Engineer: The target is a heme-binding protein from Enterococcus casseliflavus, and the sequence may be only one domain of it.
Target sequence: MRLVIAIDQYVKRNYPKPVGIKVVHQGLPIIRFLMAGRKESPWLERKERTVLESGHSSLYVYAQKDRDIQFAKWAQDERYAICGGGFPIIEDRKVTGAICVSGLAHLEDHKVITEVLKQMI
Starting binder sequence: MFDDDDDEEEIRKILARLARRNIKFSFLVDYDGGRYLFLFDGALYIFSSAKSFLRFLQEIEDEDDDD

Here is the predicted structure of the unmutated complex.
């Protein structure tokens, strides 16, 4: 809850566009939140899948797609997102969740997550 | 159980070494949840004990010893 509020406030302060936010933890969707004006899209779930199946941020997968055959295949698969905005939660060496943001340029979607986490930690 | 203080001391030493090497991280002890949060290298790591966190940090340092 506090994370989603922090992302909402950060985006309102720093960007002219709304985003969608999704947090998944231990197989459960904790929250799926669209800021006012954000349209429904599959990008939150595509980023979630990419994070949970790779164990990496979706930006990492984007950066490694030319060096990993599986990531290259995902670039052609609409169930995945080879772009920033998905961020892993790893508990005791296992990916157990994801923090996803969608609606900005993909590097900014990623930056929103990392900047808010830095402020909260 | 009685070793948590020793493990936490070693954790602090490793984190200080990482910081001196200009390695970027954020670290928080969540006393209410009994967890260690570590924001590092594009992920949010959560450890349920000082021992598991210490082992992870030791592995990071061992991997960084490559020439």
């Amino acid at each position: 809850m506090r994370l989603v509020i922090a992302i909402d406030q950060y985006v309102k302060r720093n960007y002219p566009k709304p985003v969608g936010i999704k947090v998944v933890h231990q197989g459960l969707p904790i929250i799926r939140f669209l800021m006012a004006g954000r349209k429904e899209s599959p990008w939150l779930e595509r980023k979630e899948r990419t994070v949970l199946e790779s164990g990496h941020s979706s930006l990492y997968v984007y950066a490694q797609k030319d060096r990993d055959i599986q990531f290259a295949k995902w670039a052609q698969d609409e169930r995945y997102a080879i772009c920033g905005g998905g961020f892993p939660i790893i508990e005791d060496r296992k990916v157990t969740g994801a923090i996803c943001v969608s609606g900005l340029a993909h590097l900014e979607d990623h930056k929103v997550i990392t900047e808010v986490l830095k402020q909260m930690i | 159980m009685f070793d948590d203080d020793d493990d936490e001391e070693e954790i602090r030493k490793i984190l200080a070494r990482l910081a001196r090497r200009n390695i970027k991280f954020s670290f928080l002890v969540d006393y209410d949840g009994g967890r260690y949060l570590f924001l590092f290298d594009g992920a949010l790591y959560i450890f349920s004990s000082a021992k598991s966190f210490l082992r992870f940090l030791q592995e990071i340092e061992d991997e960084d010893d490559d020439d």
Every structure and every verdict on binding here comes from computation, not from measurement.

Engineer: The first variant makes two changes, L37→Y on strand 2 and G42→D in the loop before strand 3. What do the old residues do?

Analyst: L37 has no lasting contact with the target. G42 lightly touches the target's S57, F87 and P88. With both changes, predicted affinity rises, so both are carried forward. D42 now hydrogen-bonds to the target's H110 and lies against it, while Y37 only grazes I121. The binder's A43 loses its contact with the target's I90. Glycine has no side chain to offer H110 and aspartate does, which probably helps, though the two changes were not tested apart.

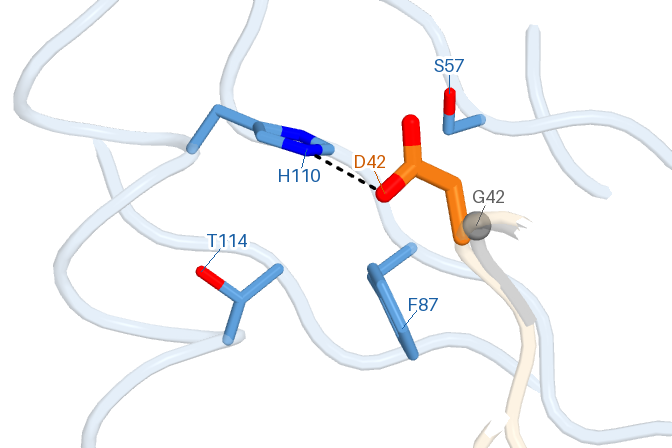
Close-up of G42→D, with the old side chain in gray, the new one in orange and the target's S57, F87, H110 and T114 in blue. Throughout, dashed lines are the polar contacts of just the one model drawn; only those that persist from model to model count as bonds in the text.

Engineer: Next, I46→V on strand 3 with R55→D on helix 2?

Analyst: I46 lies against the target's I89 and E91, and its backbone pairs with I90 and D92. R55 sits at the edge, lightly touching the target's R93. Predicted affinity holds level, and the working design stays as it was. V46 keeps the backbone pairing and the contact with E91 but loses I89, and D55 still only brushes R93. Valine is a slightly smaller version of isoleucine, so a small effect is plausible.

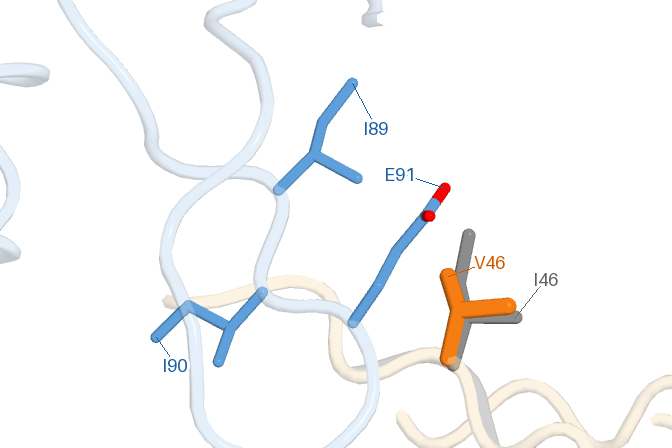
Close-up of I46→V beside the target's I89, I90 and E91.

Engineer: What about L39→A on strand 2, together with D42→E?

Analyst: L39 fits against the target's F87, L117 and K118. D42 holds its hydrogen bond to H110. Predicted affinity falls sharply, and neither change is kept. A39 hardly reaches L117 and I121, while E42 still bonds to H110 but no longer lies against it. The binder's F56 also loses R93. Alanine is much smaller than leucine, so lost nonpolar contact is the likelier cause, although E42 may contribute.

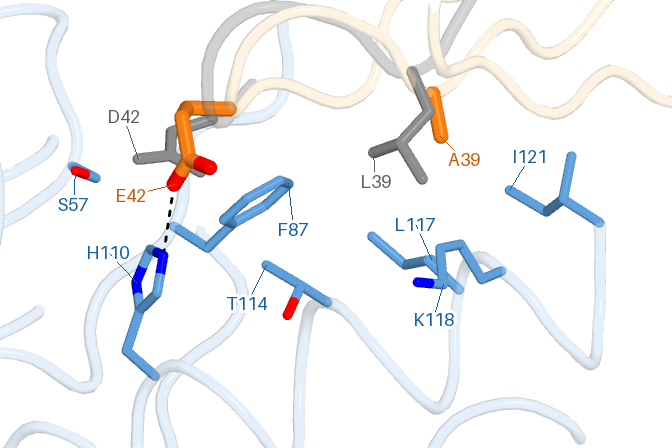
Close-up of L39→A and D42→E near the target's S57, F87, H110, T114, L117, K118 and I121.

Engineer: And I46→Y with E59→R, the second one on helix 2?

Analyst: I46 is the strand residue touching I89 and E91, and E59 forms a salt bridge with the target's R93. The pair brings a large fall in predicted affinity and is dropped. Y46 keeps E91 and the backbone pairing with I90, but loses I89 and the pairing with D92. R59 now sits near R93, positive beside positive, and F56 loses its contact there. Repulsion probably contributes, but the bulky tyrosine could matter as much.

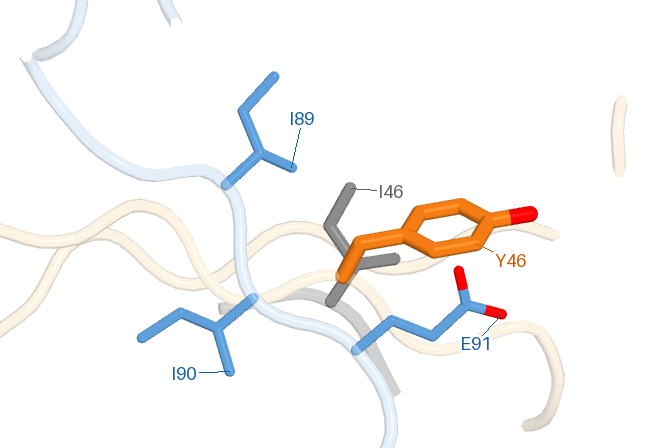
Close-up of I46→Y beside the target's I89, I90 and E91.

Engineer: D42→E comes back, now with A43→E on strand 3. What is at stake?

Analyst: D42 serves H110, and A43 lies against the target's P88. Predicted affinity drops steeply, so the working design keeps both old residues. The model no longer places this variant reliably, so its contacts can't be read. A charged glutamate in place of a small alanine beside P88 is a likely problem, but E42 is present too.

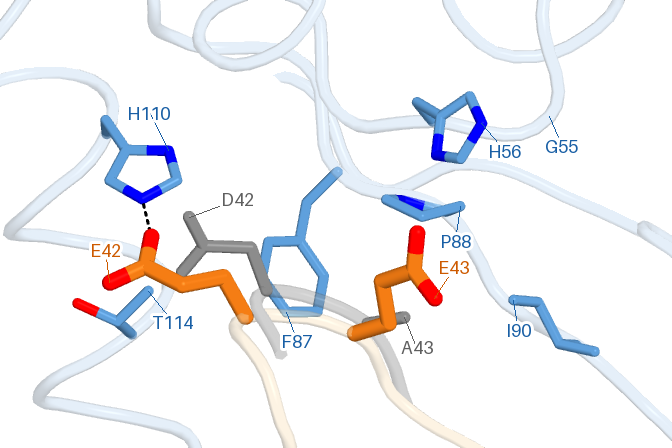
Close-up of D42→E and A43→E near the target's G55, H56, F87, P88, I90, H110 and T114.

Engineer: Then L44→E and I46→L, both on strand 3?

Analyst: L44 pairs through its backbone with the target's P88 and I90. I46 pairs with I90 and D92 and covers I89 and E91. Predicted affinity falls by a wide margin, and both changes are rejected. Again the binding pose is too uncertain to interpret. A charge at 44, close to nonpolar target residues, is a reasonable suspect, but the variant does not separate it from L46.

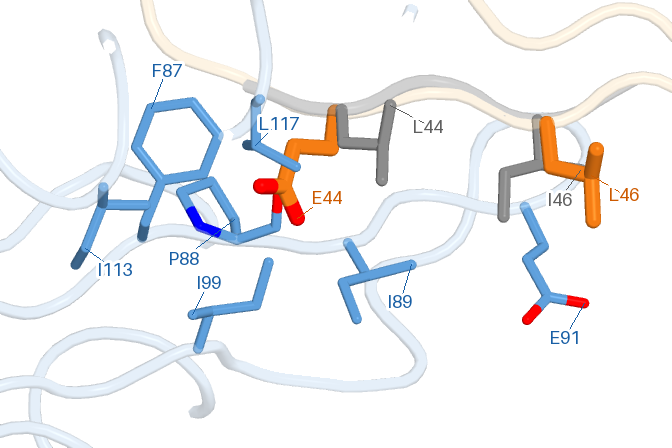
L44→E and I46→L, laid onto the earlier design's pose, near the target's F87, P88, I89, E91, I99, I113 and L117.

Engineer: S26→L on strand 1 with E59→K?

Analyst: S26 rests on the target's I121, and E59 is the salt-bridge partner of R93. Predicted affinity falls heavily, and the working design does not change. L26 actually gains contact, reaching K118 as well as I121, and L39 also picks up I121. At the other end, K59 puts a second positive charge near R93, and F56 loses its hold there. Losing the salt bridge may outweigh the added contact.

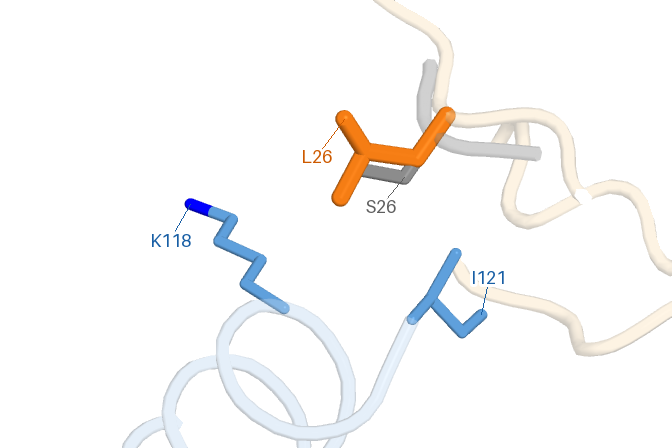
Close-up of S26→L near the target's K118 and I121.

Engineer: Position 26 again, as S26→N, with E9→R on helix 1?

Analyst: S26 still rests on I121, and E9 is away from the interface. Here predicted affinity rises, and both changes join the working design. N26 touches K118 and I121, and Y37 now settles against I121 too. R9 makes no lasting contact. Asparagine is larger than serine yet still polar, which may suit this edge, but any share owed to R9 is unknown.

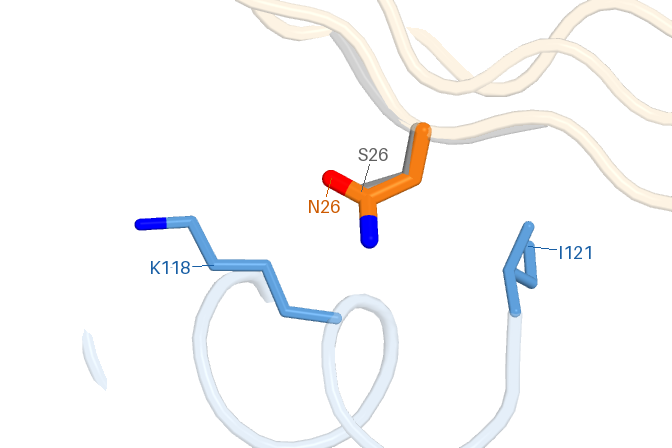
Close-up of S26→N near the target's K118 and I121.

Engineer: F27→L on strand 1 and A43→L on strand 3?

Analyst: F27 only skims I121, and A43 makes light contact with F87, P88 and I90. The result is a large fall in predicted affinity, and neither change is adopted. L43 gains firmer contact with P88 and I90, but Y37 loses I121, L39 loses F87 and D42 no longer lies against H110. The larger side chain at 43 may disturb its neighbors, though F27→L can't be excluded.

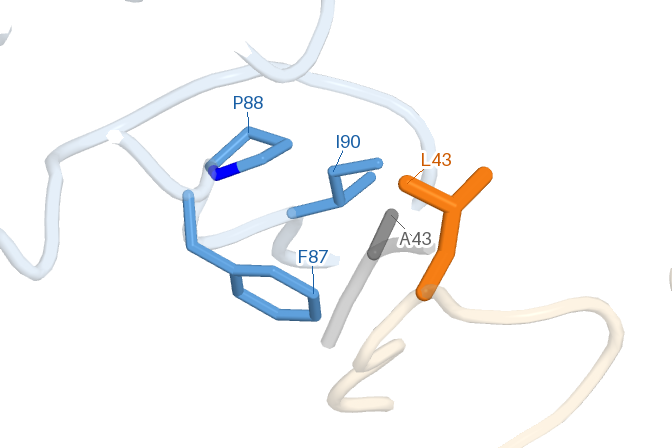
Close-up of A43→L near the target's F87, P88 and I90.

Engineer: Y45→T on strand 3 with R55→I on helix 2?

Analyst: Y45 covers the target's I90, and R55 brushes R93. Predicted affinity falls, and the working design remains in place. T45 still touches I90 and I55 still brushes R93, but Y37 loses I121, and the backbone bonds from I46 and S48 to D92 disappear. Threonine is smaller and lacks the aromatic ring, which may be part of the cause.

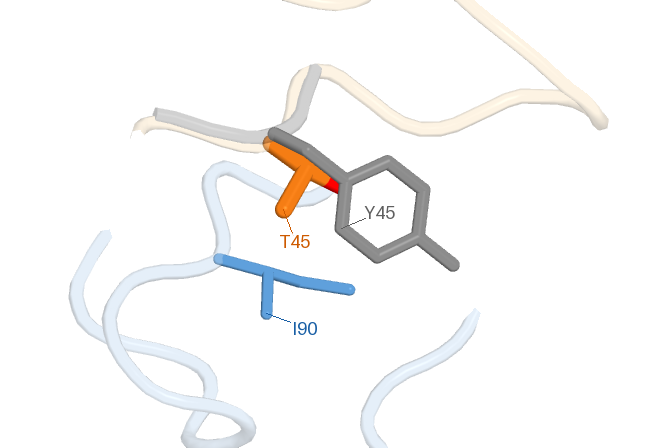
Close-up of Y45→T beside the target's I90.

Engineer: Y45→T once more, this time beside L39→D?

Analyst: L39 covers F87, L117 and K118, while Y45 covers I90. Predicted affinity plunges, and both changes are discarded. No dependable pose remains to explain it. A charged aspartate is a poor replacement for leucine against F87 and L117, and having K118 nearby evidently does not rescue the pair.

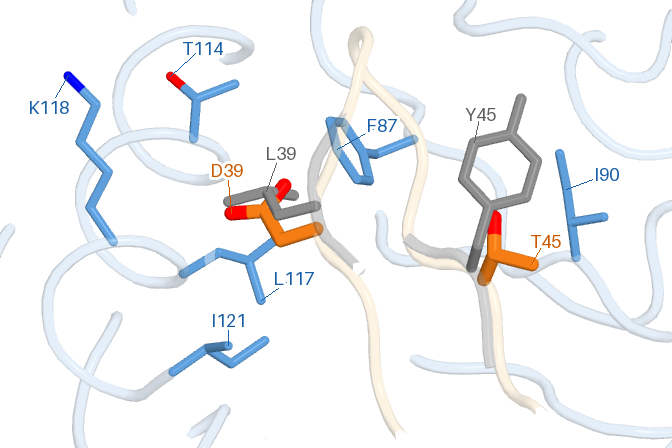
Close-up of L39→D and Y45→T near the target's F87, I90, T114, L117, K118 and I121.

Engineer: N26→D, with I46→V returning?

Analyst: N26 touches K118 and I121, and I46 has its usual place over I89 and E91. Predicted affinity falls, so N26 and I46 stay. D26 makes only faint contact with K118 and I121, and Y37 loses I121, though L39 gains it. V46 again gives up I89. The negative charge near K118 brings no visible gain, and the contacts don't settle which change costs more.

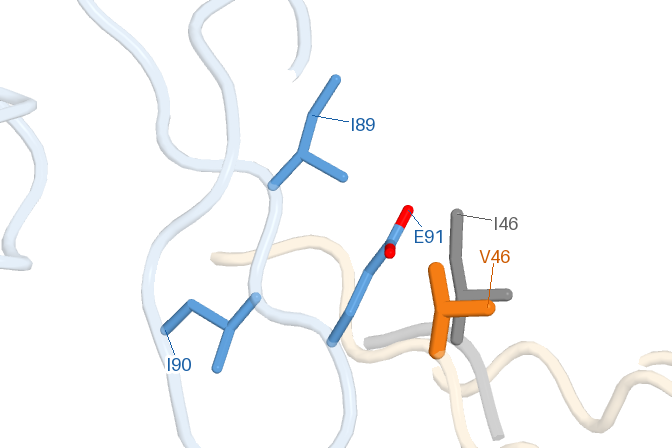
Close-up of I46→V beside the target's I89, I90 and E91.

Engineer: L39→I is a gentler swap. It comes with F56→M on helix 2.

Analyst: L39 has its three partners, F87, L117 and K118, and F56 lies on R93. Even so, predicted affinity falls far, and the working design is kept. I39 holds L117 and gains I121 but loses F87 and K118, and M56 only skims R93. L44 gains I89, while Y37 loses I121 and the backbone bonds from I46 and S48 to D92 are gone. Isoleucine is as nonpolar as leucine, so shape may matter at 39, but losing the aromatic F56 is an equally open explanation.

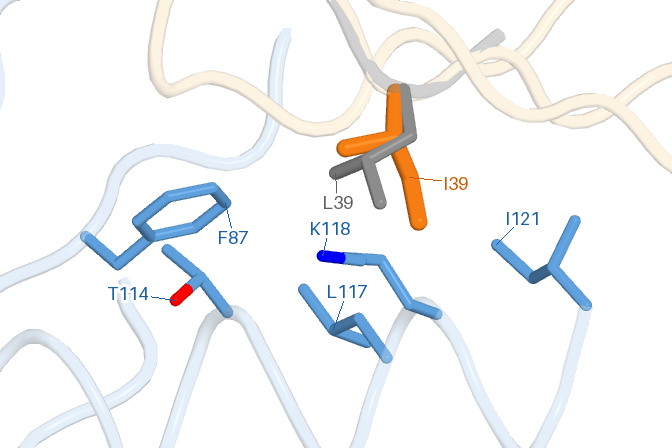
Close-up of L39→I near the target's F87, T114, L117, K118 and I121.

Engineer: L28→I on strand 1 and Y37→M on strand 2?

Analyst: Both old residues lie against I121. Predicted affinity falls, and neither change is taken up. I28 keeps its contact, whereas M37 has only a weak one. Losing the aromatic ring at 37 is the more visible difference, though not a proven cause.

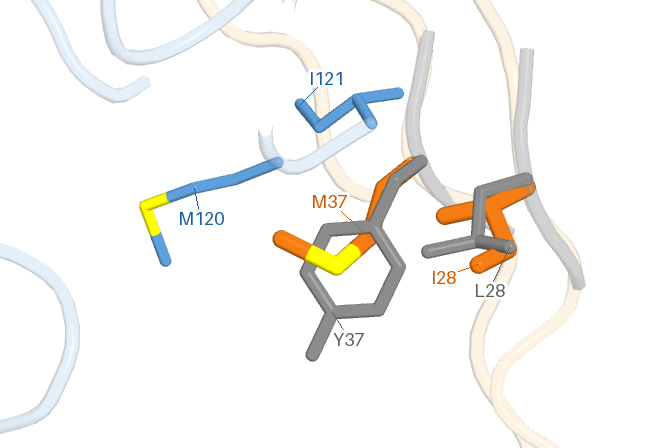
Close-up of L28→I and Y37→M near the target's M120 and I121.

Engineer: A43→R with L44→I, side by side on strand 3?

Analyst: A43 lightly touches F87, P88 and I90, and L44 contributes its backbone pairing with P88 and I90. Predicted affinity falls, and the working design holds its place. Yet contacts increase: R43 hydrogen-bonds to the target's H56 and to the backbone of G55 and covers P88 and I90, while I44 keeps its pairing and reaches F87, I89 and I121. D42 also gains F87. The one listed loss is S52's hydrogen bond to D92, which hardly seems enough to explain the result.

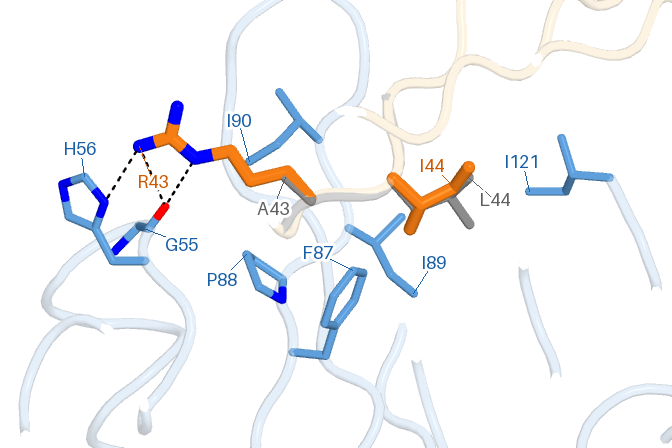
Close-up of A43→R and L44→I near the target's G55, H56, F87, P88, I89, I90 and I121.

Engineer: L39→N and Y45→M?

Analyst: L39 again covers F87, L117 and K118, and Y45 covers I90. Predicted affinity falls steeply, and both old residues stay. N39 and M45 make only faint contact, and L28 and Y37 both lose I121. Polar asparagine is a weak substitute for leucine against nonpolar neighbors, though M45 may add to the damage.

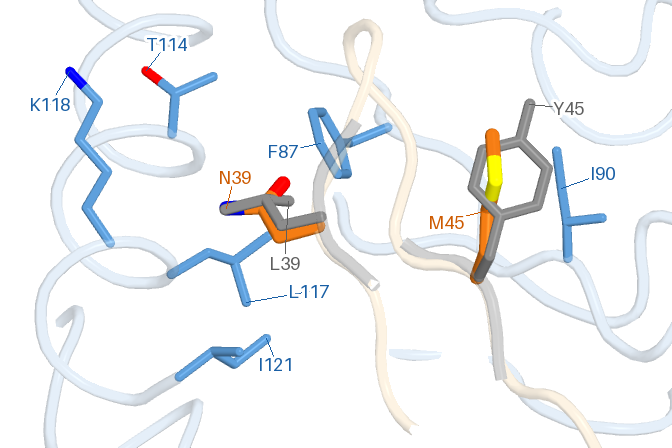
Close-up of L39→N and Y45→M near the target's F87, I90, T114, L117, K118 and I121.

Engineer: I14→V on helix 1 and D67→N at the tail end?

Analyst: Neither old residue touches the target. Predicted affinity rises, and both changes are carried forward. V14 and N67 make no lasting contact either, and Y37 even loses I121, so the contacts don't explain the gain.

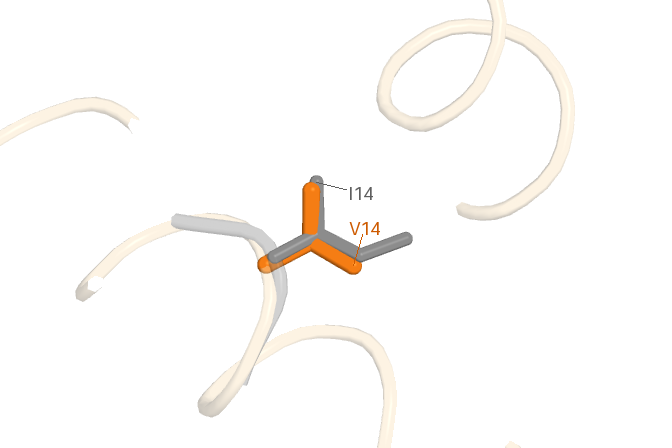
Close-up of I14→V, where no target residue is close enough to be drawn.

Engineer: That was the last variant. Where does the design end up?

Analyst: The working design after that variant is the overall best, with predicted affinity far above the start. It carries E9→R, I14→V, S26→N, L37→Y, G42→D and D67→N.
Final binder sequence: MFDDDDDEREIRKVLARLARRNIKFNFLVDYDGGRYYFLFDDALYIFSSAKSFLRFLQEIEDEDDDN

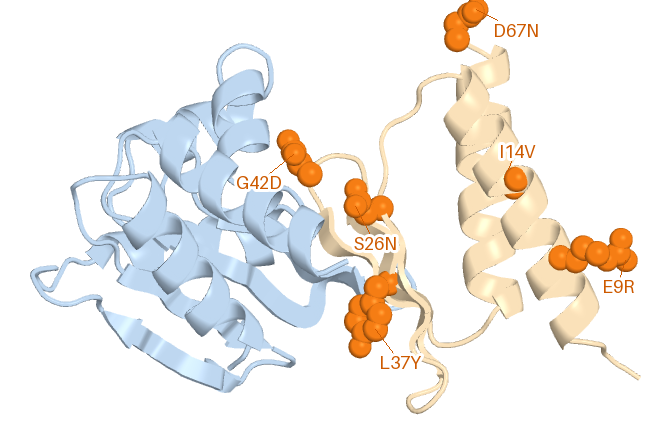
The whole final complex, with the target in pale blue, the binder in pale orange and the side chains that differ from the start as orange spheres.

Engineer: What does this target want from a binder?

Analyst: The predictions favor a nonpolar center. Leucine at 39 suits F87, L117 and K118; alanine, aspartate, isoleucine and asparagine all came with large falls, always alongside another change. Strand 3 should keep its backbone pairing with P88, I90 and D92. There, position 43 seems to favor a small residue, 44 leucine, and 45 tyrosine over I90. At 46, isoleucine is the safe choice; valine held level once and fell once, with different partners.

Around that center, the chemistry is more specific. Aspartate at 42 suits H110, and glutamate fared badly both times, though never alone. Asparagine at 26 looks better than serine, while aspartate there came with a fall. Near R93, the predictions favor E59 and an aromatic F56, and both variants with a positive charge at 59 fell far. S48 and S52 offer hydrogen bonds to D92 and are worth preserving.

What to avoid is charge or lost bulk at 39, glutamate at 43 or 44, and positive charge at 59. Added contact alone is no guarantee, as L43 and R43 show. Since nearly every variant paired two changes, these are leanings, best checked one change at a time.